A phenylalanine was the only aromatic residue in this site on a type II toxin-antitoxin HicB family antitoxin from the Patescibacteria group. It sat on a helix among aliphatic and charged side chains, near a strand. All structures and binding effects here were model predictions, and experiments might show otherwise.

The target sequence: MPRQRIQFNLPVSILKEGKVFVAYSPAIDISTVGETFEEVQQRFEEAANIFFEETIEHQTFEEALLELGWQKENKRLVPPIVISNQTKLFSLSHDAPTPHA

The starting nanobody, numbered sequentially along its chain: EVQLQASGGGFVQPGGSLRLSCAASGYTDLVLVVGWFRQAPGKEREFVSAIETYGGGKTYYADSVKGRFTISRDNSKNTVYLQMNSLRAEDTATYYCAPSDVPSRFFFPGYFDYWGQGTQVTVSS

Predicted structure:
Amino acid sequence: MPRQRIQFNLPVSILKEGKVFVAYSPAIDISTVGETFEEVQQRFEEAANIFFEETIEHQTFEEALLELGWQKENKRLVPPIVISNQTKLFSLSHDAPTPHA
Amino acid sequence: EVQLQASGGGFVQPGGSLRLSCAASGYTDLVLVVGWFRQAPGKEREFVSAIETYGGGKTYYADSVKGRFTISRDNSKNTVYLQMNSLRAEDTATYYCAPSDVPSRFFFPGYFDYWGQGTQVTVSS
């Protein structure tokens, strides 16, 4: 028989920072870096697998997820729900020295 | 190949202090976290402290060492330090430092690579 399978959908954002790619999931608060889009995704999957394997093996799975904001619903753990992704304008005011001409 | 070498261990009486060093040979800017772990005989390797090598250098501590241990880094020497104060018998272990490219609040050993020989810290009671 195959082992019991545990499946989760994780929100993951991938950003390009200069020449590297960064993957981040707020659901488990883990980031990875890669030189290509493909590599960063593979590294993120590896890091996420380690998170779940370690927390299951040490019987801290539920505690860790609850700390990360997951909720129990009908005996299942549900990750934090992404409600919105937005770009917001922020303006700052401060006294700046007058440039010397 | 990056090699991290932990040093500065020794014998100390309870309540004493030691400062450990983690120096990199060929250290690169791609190391994002340097972590300290320790292992007593017959026990699993456990997390002690970590520091991010980017941004403001955020620090992390295991609950068992908070308030007693301080991690810091010196970028000019590519070296991370662990200042250990108020040492106790339970701090006796081999201490290891290791790099990671997985910034996380979870410091699982699987996120760290290139483990060195470690340095022995013995707190005699």

The starting binder had no reliable pose. In its CDR3 loop, arginine 105 to tyrosine was expected to weaken binding. This traded a positive charge for an aromatic ring, but neither version docked convincingly, so contacts offered no explanation.

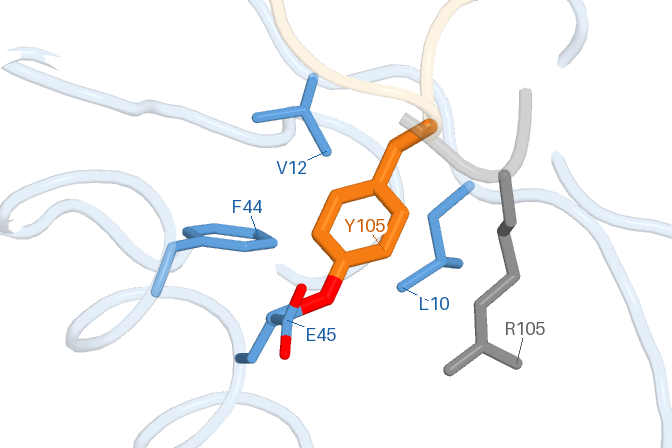
Arginine 105 to tyrosine is shown near target Leu10, Val12, Phe44 and Glu45, with the old binder laid onto the new pose (old side chain gray, new orange, target blue). The close-ups each come from a single predicted structure, whose polar contacts are dashed; the text counts only contacts that most of the models share.

Engineered into the starting binder, arginine 105 to serine loosened predicted binding. The pose remained uncertain. Since both a large and a small neutral replacement fared worse, the charge may have mattered.

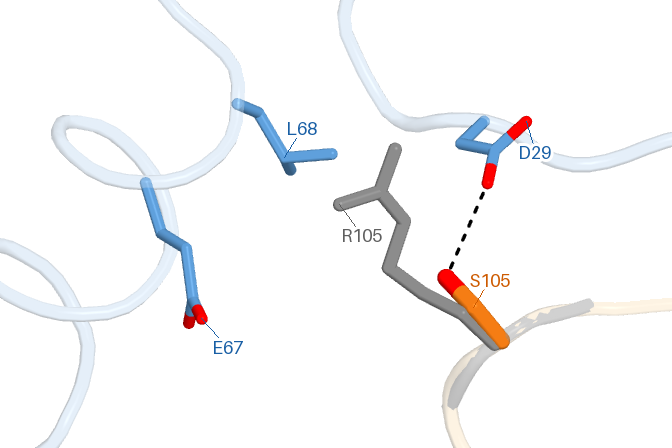
Arginine 105 to serine is shown with target Asp29, Glu67 and Leu68.

Under phenylalanine 106 to valine plus phenylalanine 108 to leucine, predicted affinity went down. CDR3 gave up two rings for smaller hydrophobic groups and still had no dependable pose. Neither substitution could be blamed individually.

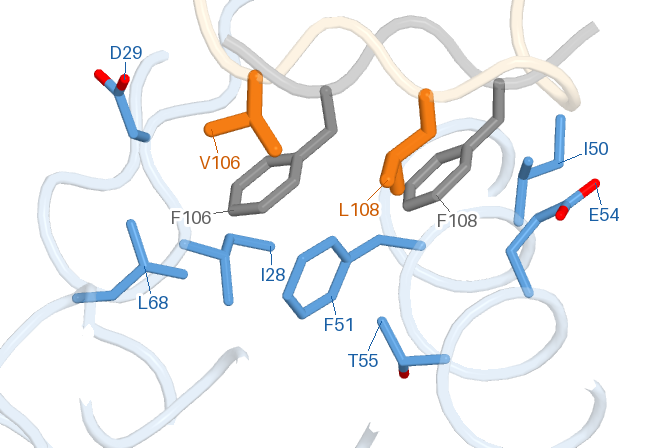
The substitutions at 106 and 108 appear with target Ile50, Phe51, Leu68 and nearby residues.

The thing to know about valine 102 to asparagine was that it weakened the modelled interaction. It made a hydrophobic CDR3 position polar, with no trustworthy contacts to interpret. The starting binder remained the current lead.

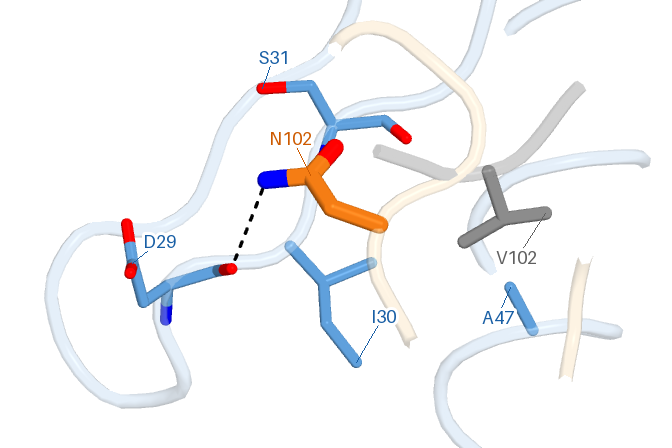
Valine 102 to asparagine is shown with target Asp29, Ile30, Ser31 and Ala47.

When introduced together, aspartate 101 to tryptophan and phenylalanine 106 to tyrosine improved predicted binding. A defined pose emerged. In CDR3, Trp101 lay against the target's strand residue Thr32 and helix residues Arg43, Glu46, Ala47 and Ile50. Binder Tyr106 touched target Ile30 and Phe51 and hydrogen-bonded to the backbone of Ile28. A broad indole plausibly suited the gap between strand and helix better than a short carboxylate, although this design could not separate the substitutions. Both entered the current lead.

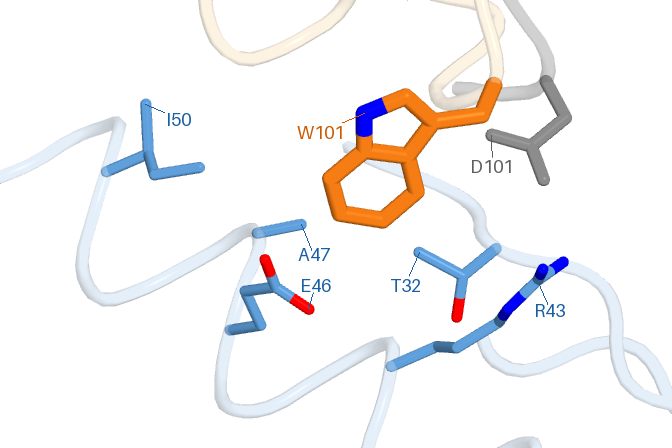
Aspartate 101 to tryptophan is shown with target Thr32, Arg43, Glu46, Ala47 and Ile50.

Tryptophan 101 to glutamate with valine 102 to lysine was expected to weaken binding severely. The binder lost its defined pose, and with it the indole's packing and Val102's contact with target Ala47. Two charges were probably a poor match for that largely nonpolar patch.

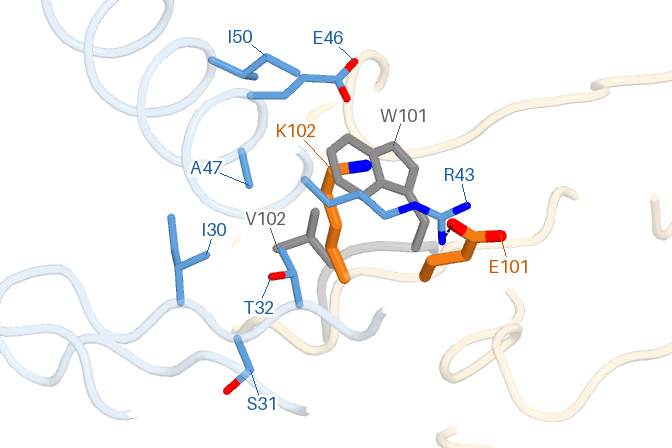
The substitutions at 101 and 102 appear with target Thr32, Arg43, Ala47 and nearby residues.

Engineered into the current lead alone, tryptophan 101 to asparagine greatly loosened predicted binding. The pose again became unreliable, which isolated Trp101 as important. Even an uncharged replacement did not suffice, suggesting that the ring's size and hydrophobic surface were what counted.

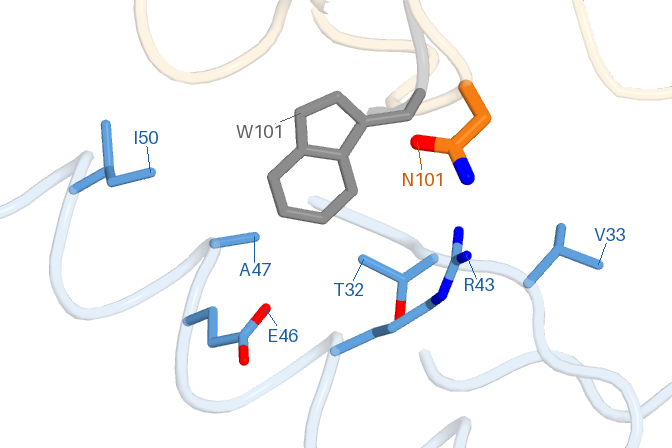
Tryptophan 101 to asparagine is shown with target Thr32, Arg43, Ala47, Ile50 and nearby residues.

Under proline 103 to valine, predicted affinity went up. The CDR3 proline had merely rested against target Ser31, whereas valine made a backbone-to-backbone hydrogen bond with it. Proline lacks an amide hydrogen and restricts the backbone, so replacing it likely helped the loop pair with the strand. In CDR1, Leu30 gained contact with target Glu35 and Leu32 with target Val33, while binder Tyr106 left target Ile30. This became the current lead.

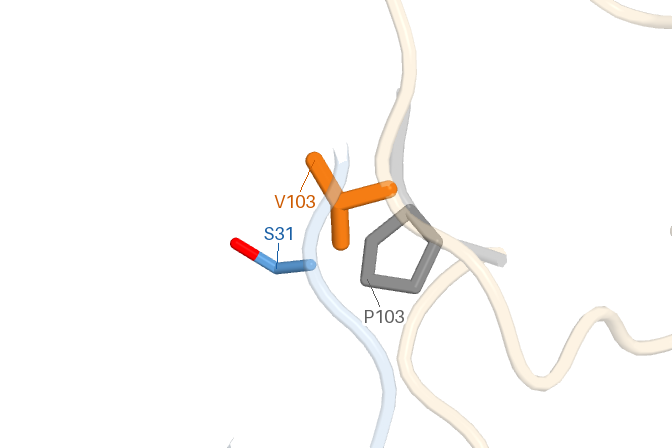
Proline 103 to valine is shown with target Ser31.

The thing to know about aspartate 29 to tyrosine with tyrosine 111 to arginine was that the pair sharply weakened the modelled interaction. No reliable pose survived. The CDR1 aspartate had only grazed target Lys19, but CDR3's Tyr111 had covered target Ala47 and Ile50 and hydrogen-bonded to the Ala47 backbone. Losing that ring was the likelier cause, though it was not isolated here.

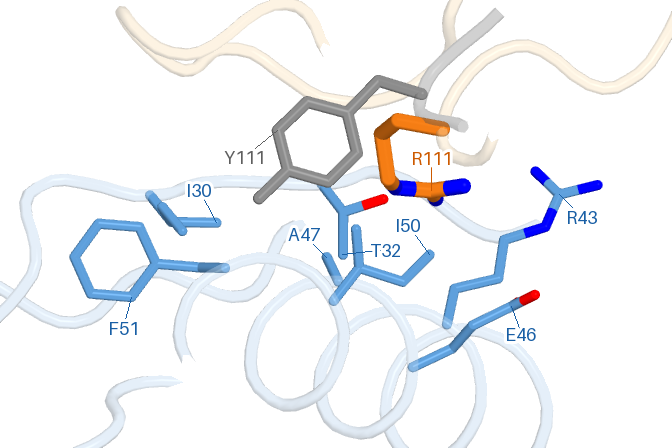
Tyrosine 111 to arginine is shown with target Ala47, Ile50, Phe51 and nearby residues.

When introduced by itself, tyrosine 111 to valine strongly impaired predicted binding. Valine still touched target Ile50 but lost both the packing and the hydrogen bond at Ala47. A new backbone hydrogen bond between binder Trp101 and target Val33 did not compensate. Hydrophobicity alone seemed insufficient without tyrosine's reach and hydroxyl.

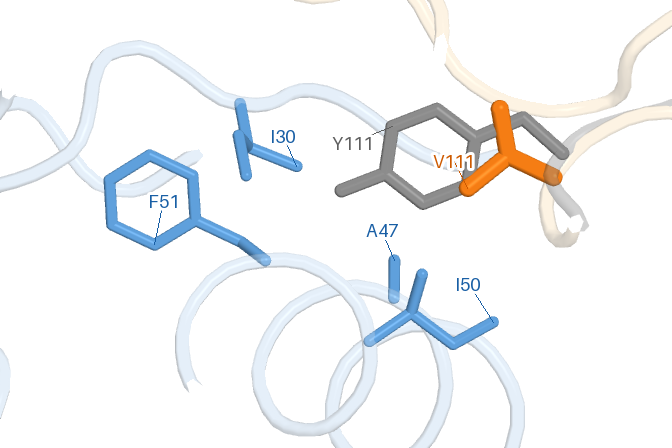
Tyrosine 111 to valine is shown with target Ile30, Ala47, Ile50 and Phe51.

Glycine 110 to arginine was expected to improve binding. This CDR3 glycine had hardly reached target Ile50. Arginine packed against it and formed salt bridges with target Glu53 and Glu54. Its aliphatic stem and positive tip apparently suited a helix with a hydrophobic residue one turn from two acids. The substitution joined the current lead.

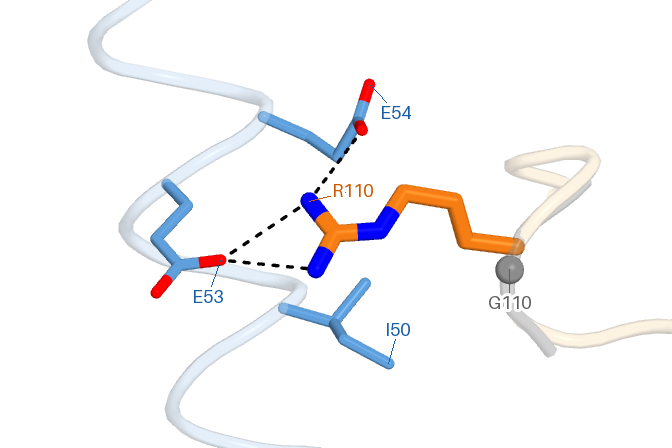
Glycine 110 to arginine is shown with target Ile50, Glu53 and Glu54.

Engineered into that lead, leucine 32 to isoleucine roughly preserved predicted binding. The CDR1 residue kept target Val33 but lost Thr32, and binder Ser104 slipped off target Ile30. Those contacts seemed to contribute little, and leucine stayed.

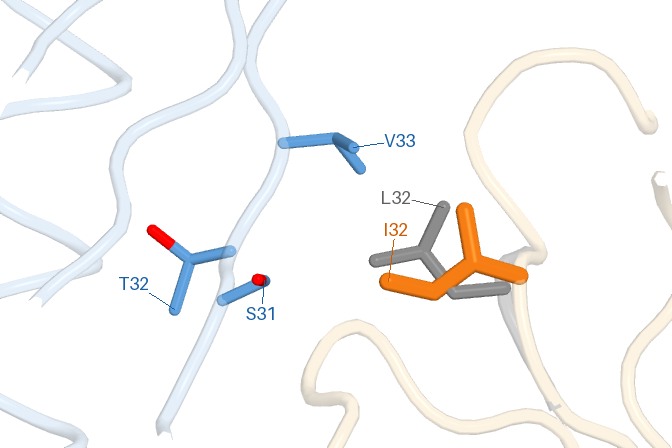
Leucine 32 to isoleucine is shown with target Ser31, Thr32 and Val33.

Under tyrosine 106 to phenylalanine, predicted affinity held about steady. The ring stayed on target Phe51 and also reached Ala64 and Leu68, while binder Ser104 lost target Ile30. The hydroxyl therefore looked dispensable, pointing to Trp101 as the main source of the earlier paired gain. The current lead kept tyrosine.

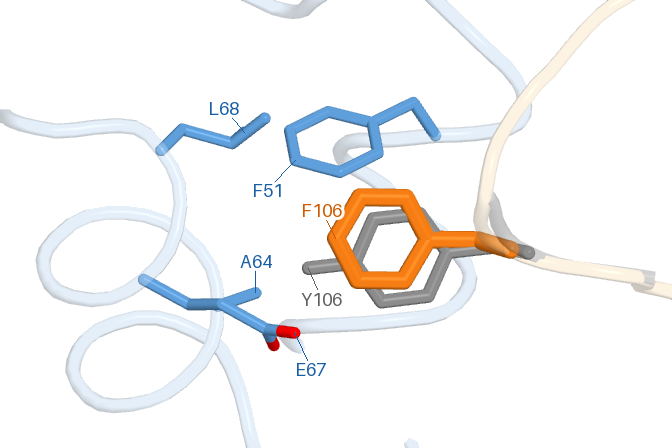
Tyrosine 106 to phenylalanine is shown with target Phe51, Ala64, Glu67 and Leu68.

The thing to know about glutamate 52 to valine was that it left the modelled interaction essentially alone. Neither side chain at this CDR2 position touched the target consistently, which probably explained the indifference, although binder Leu30 lost target Gly34. It was not carried forward.

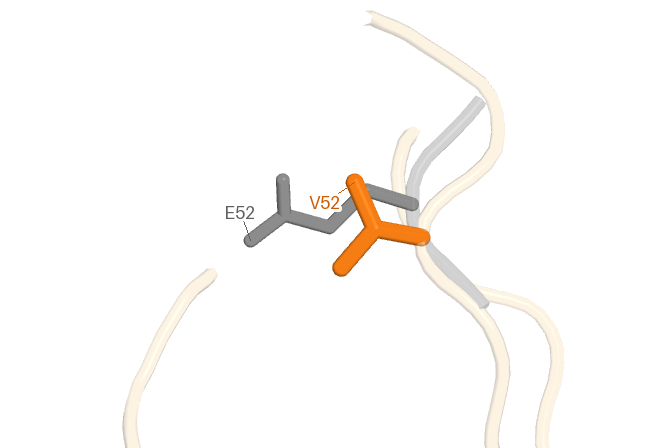
Glutamate 52 to valine is shown with no target residue close enough to draw.

When introduced into the current lead, valine 102 to glutamate impaired predicted binding. Glutamate still touched target Ala47, but the neighboring Trp101 lost its packing on target Thr32, Glu46 and Ala47 while gaining a backbone hydrogen bond to Val33. Together with the earlier asparagine result, this suggested that a nonpolar residue suited the position, here perhaps by keeping the indole seated.

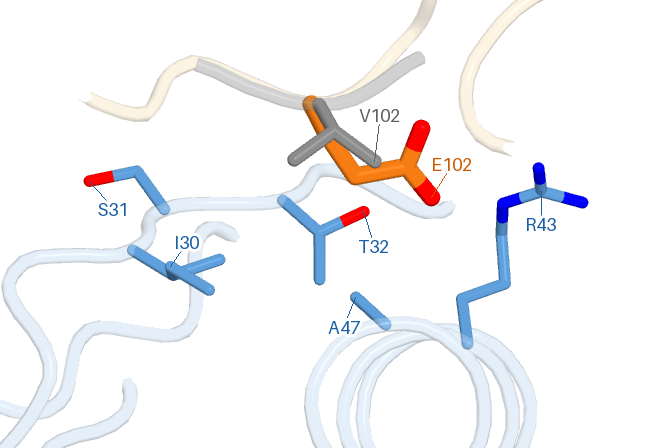
Valine 102 to glutamate is shown with target Thr32, Arg43, Ala47 and nearby residues.

Leucine 32 to glutamate was expected to leave binding about as it was. The residue let go of target Thr32 and Val33, and binder Leu30 lost target Val33 and Gly34. As with isoleucine, the tolerance implied that these CDR1 contacts were peripheral. The current lead was unchanged.

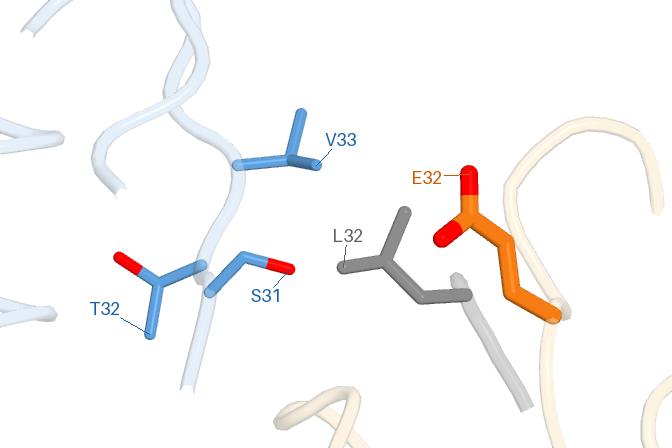
Leucine 32 to glutamate is shown with target Ser31, Thr32 and Val33.

The best design overall carried aspartate 101 to tryptophan, proline 103 to valine, phenylalanine 106 to tyrosine and glycine 110 to arginine. It was predicted to bind far better than the start, with moderate confidence in its interface.

Its sequence: EVQLQASGGGFVQPGGSLRLSCAASGYTDLVLVVGWFRQAPGKEREFVSAIETYGGGKTYYADSVKGRFTISRDNSKNTVYLQMNSLRAEDTATYYCAPSWVVSRYFFPRYFDYWGQGTQVTVSS

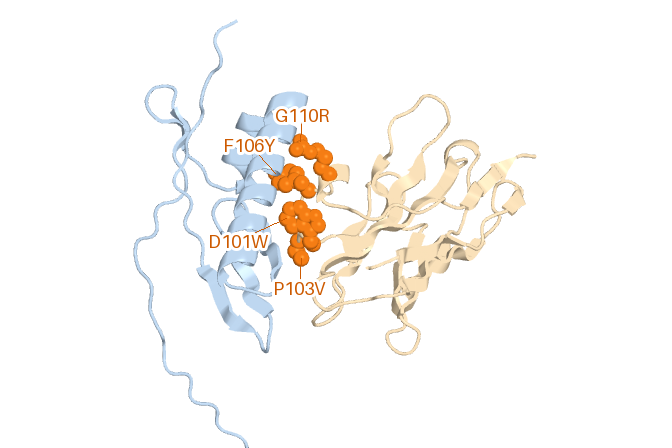
The final complex is shown with the target pale blue, the binder pale orange and the changed side chains as orange spheres.

For this target, the predictions favored a CDR3 spanning the strand and helix. They favored tryptophan at binder position 101 between target Thr32 and Ala47, nonpolar valine at 102, and a residue at 103 able to hydrogen-bond to the target's Ser31 backbone. Tyrosine at 111 suited target Ala47 and Ile50, arginine at 110 matched Glu53 and Glu54, and either tyrosine or phenylalanine at 106 served against Phe51. Binder Arg105, which ended up salt-bridged to target Asp29, and Phe108, against target Ile50, Phe51 and Glu54, looked worth keeping, though both were varied only before a reliable pose existed. Binder positions 32 and 52 appeared tolerant. The predictions disfavored smaller polar residues at 101, polar or charged ones at 102, proline at 103 and loss of the ring at 111.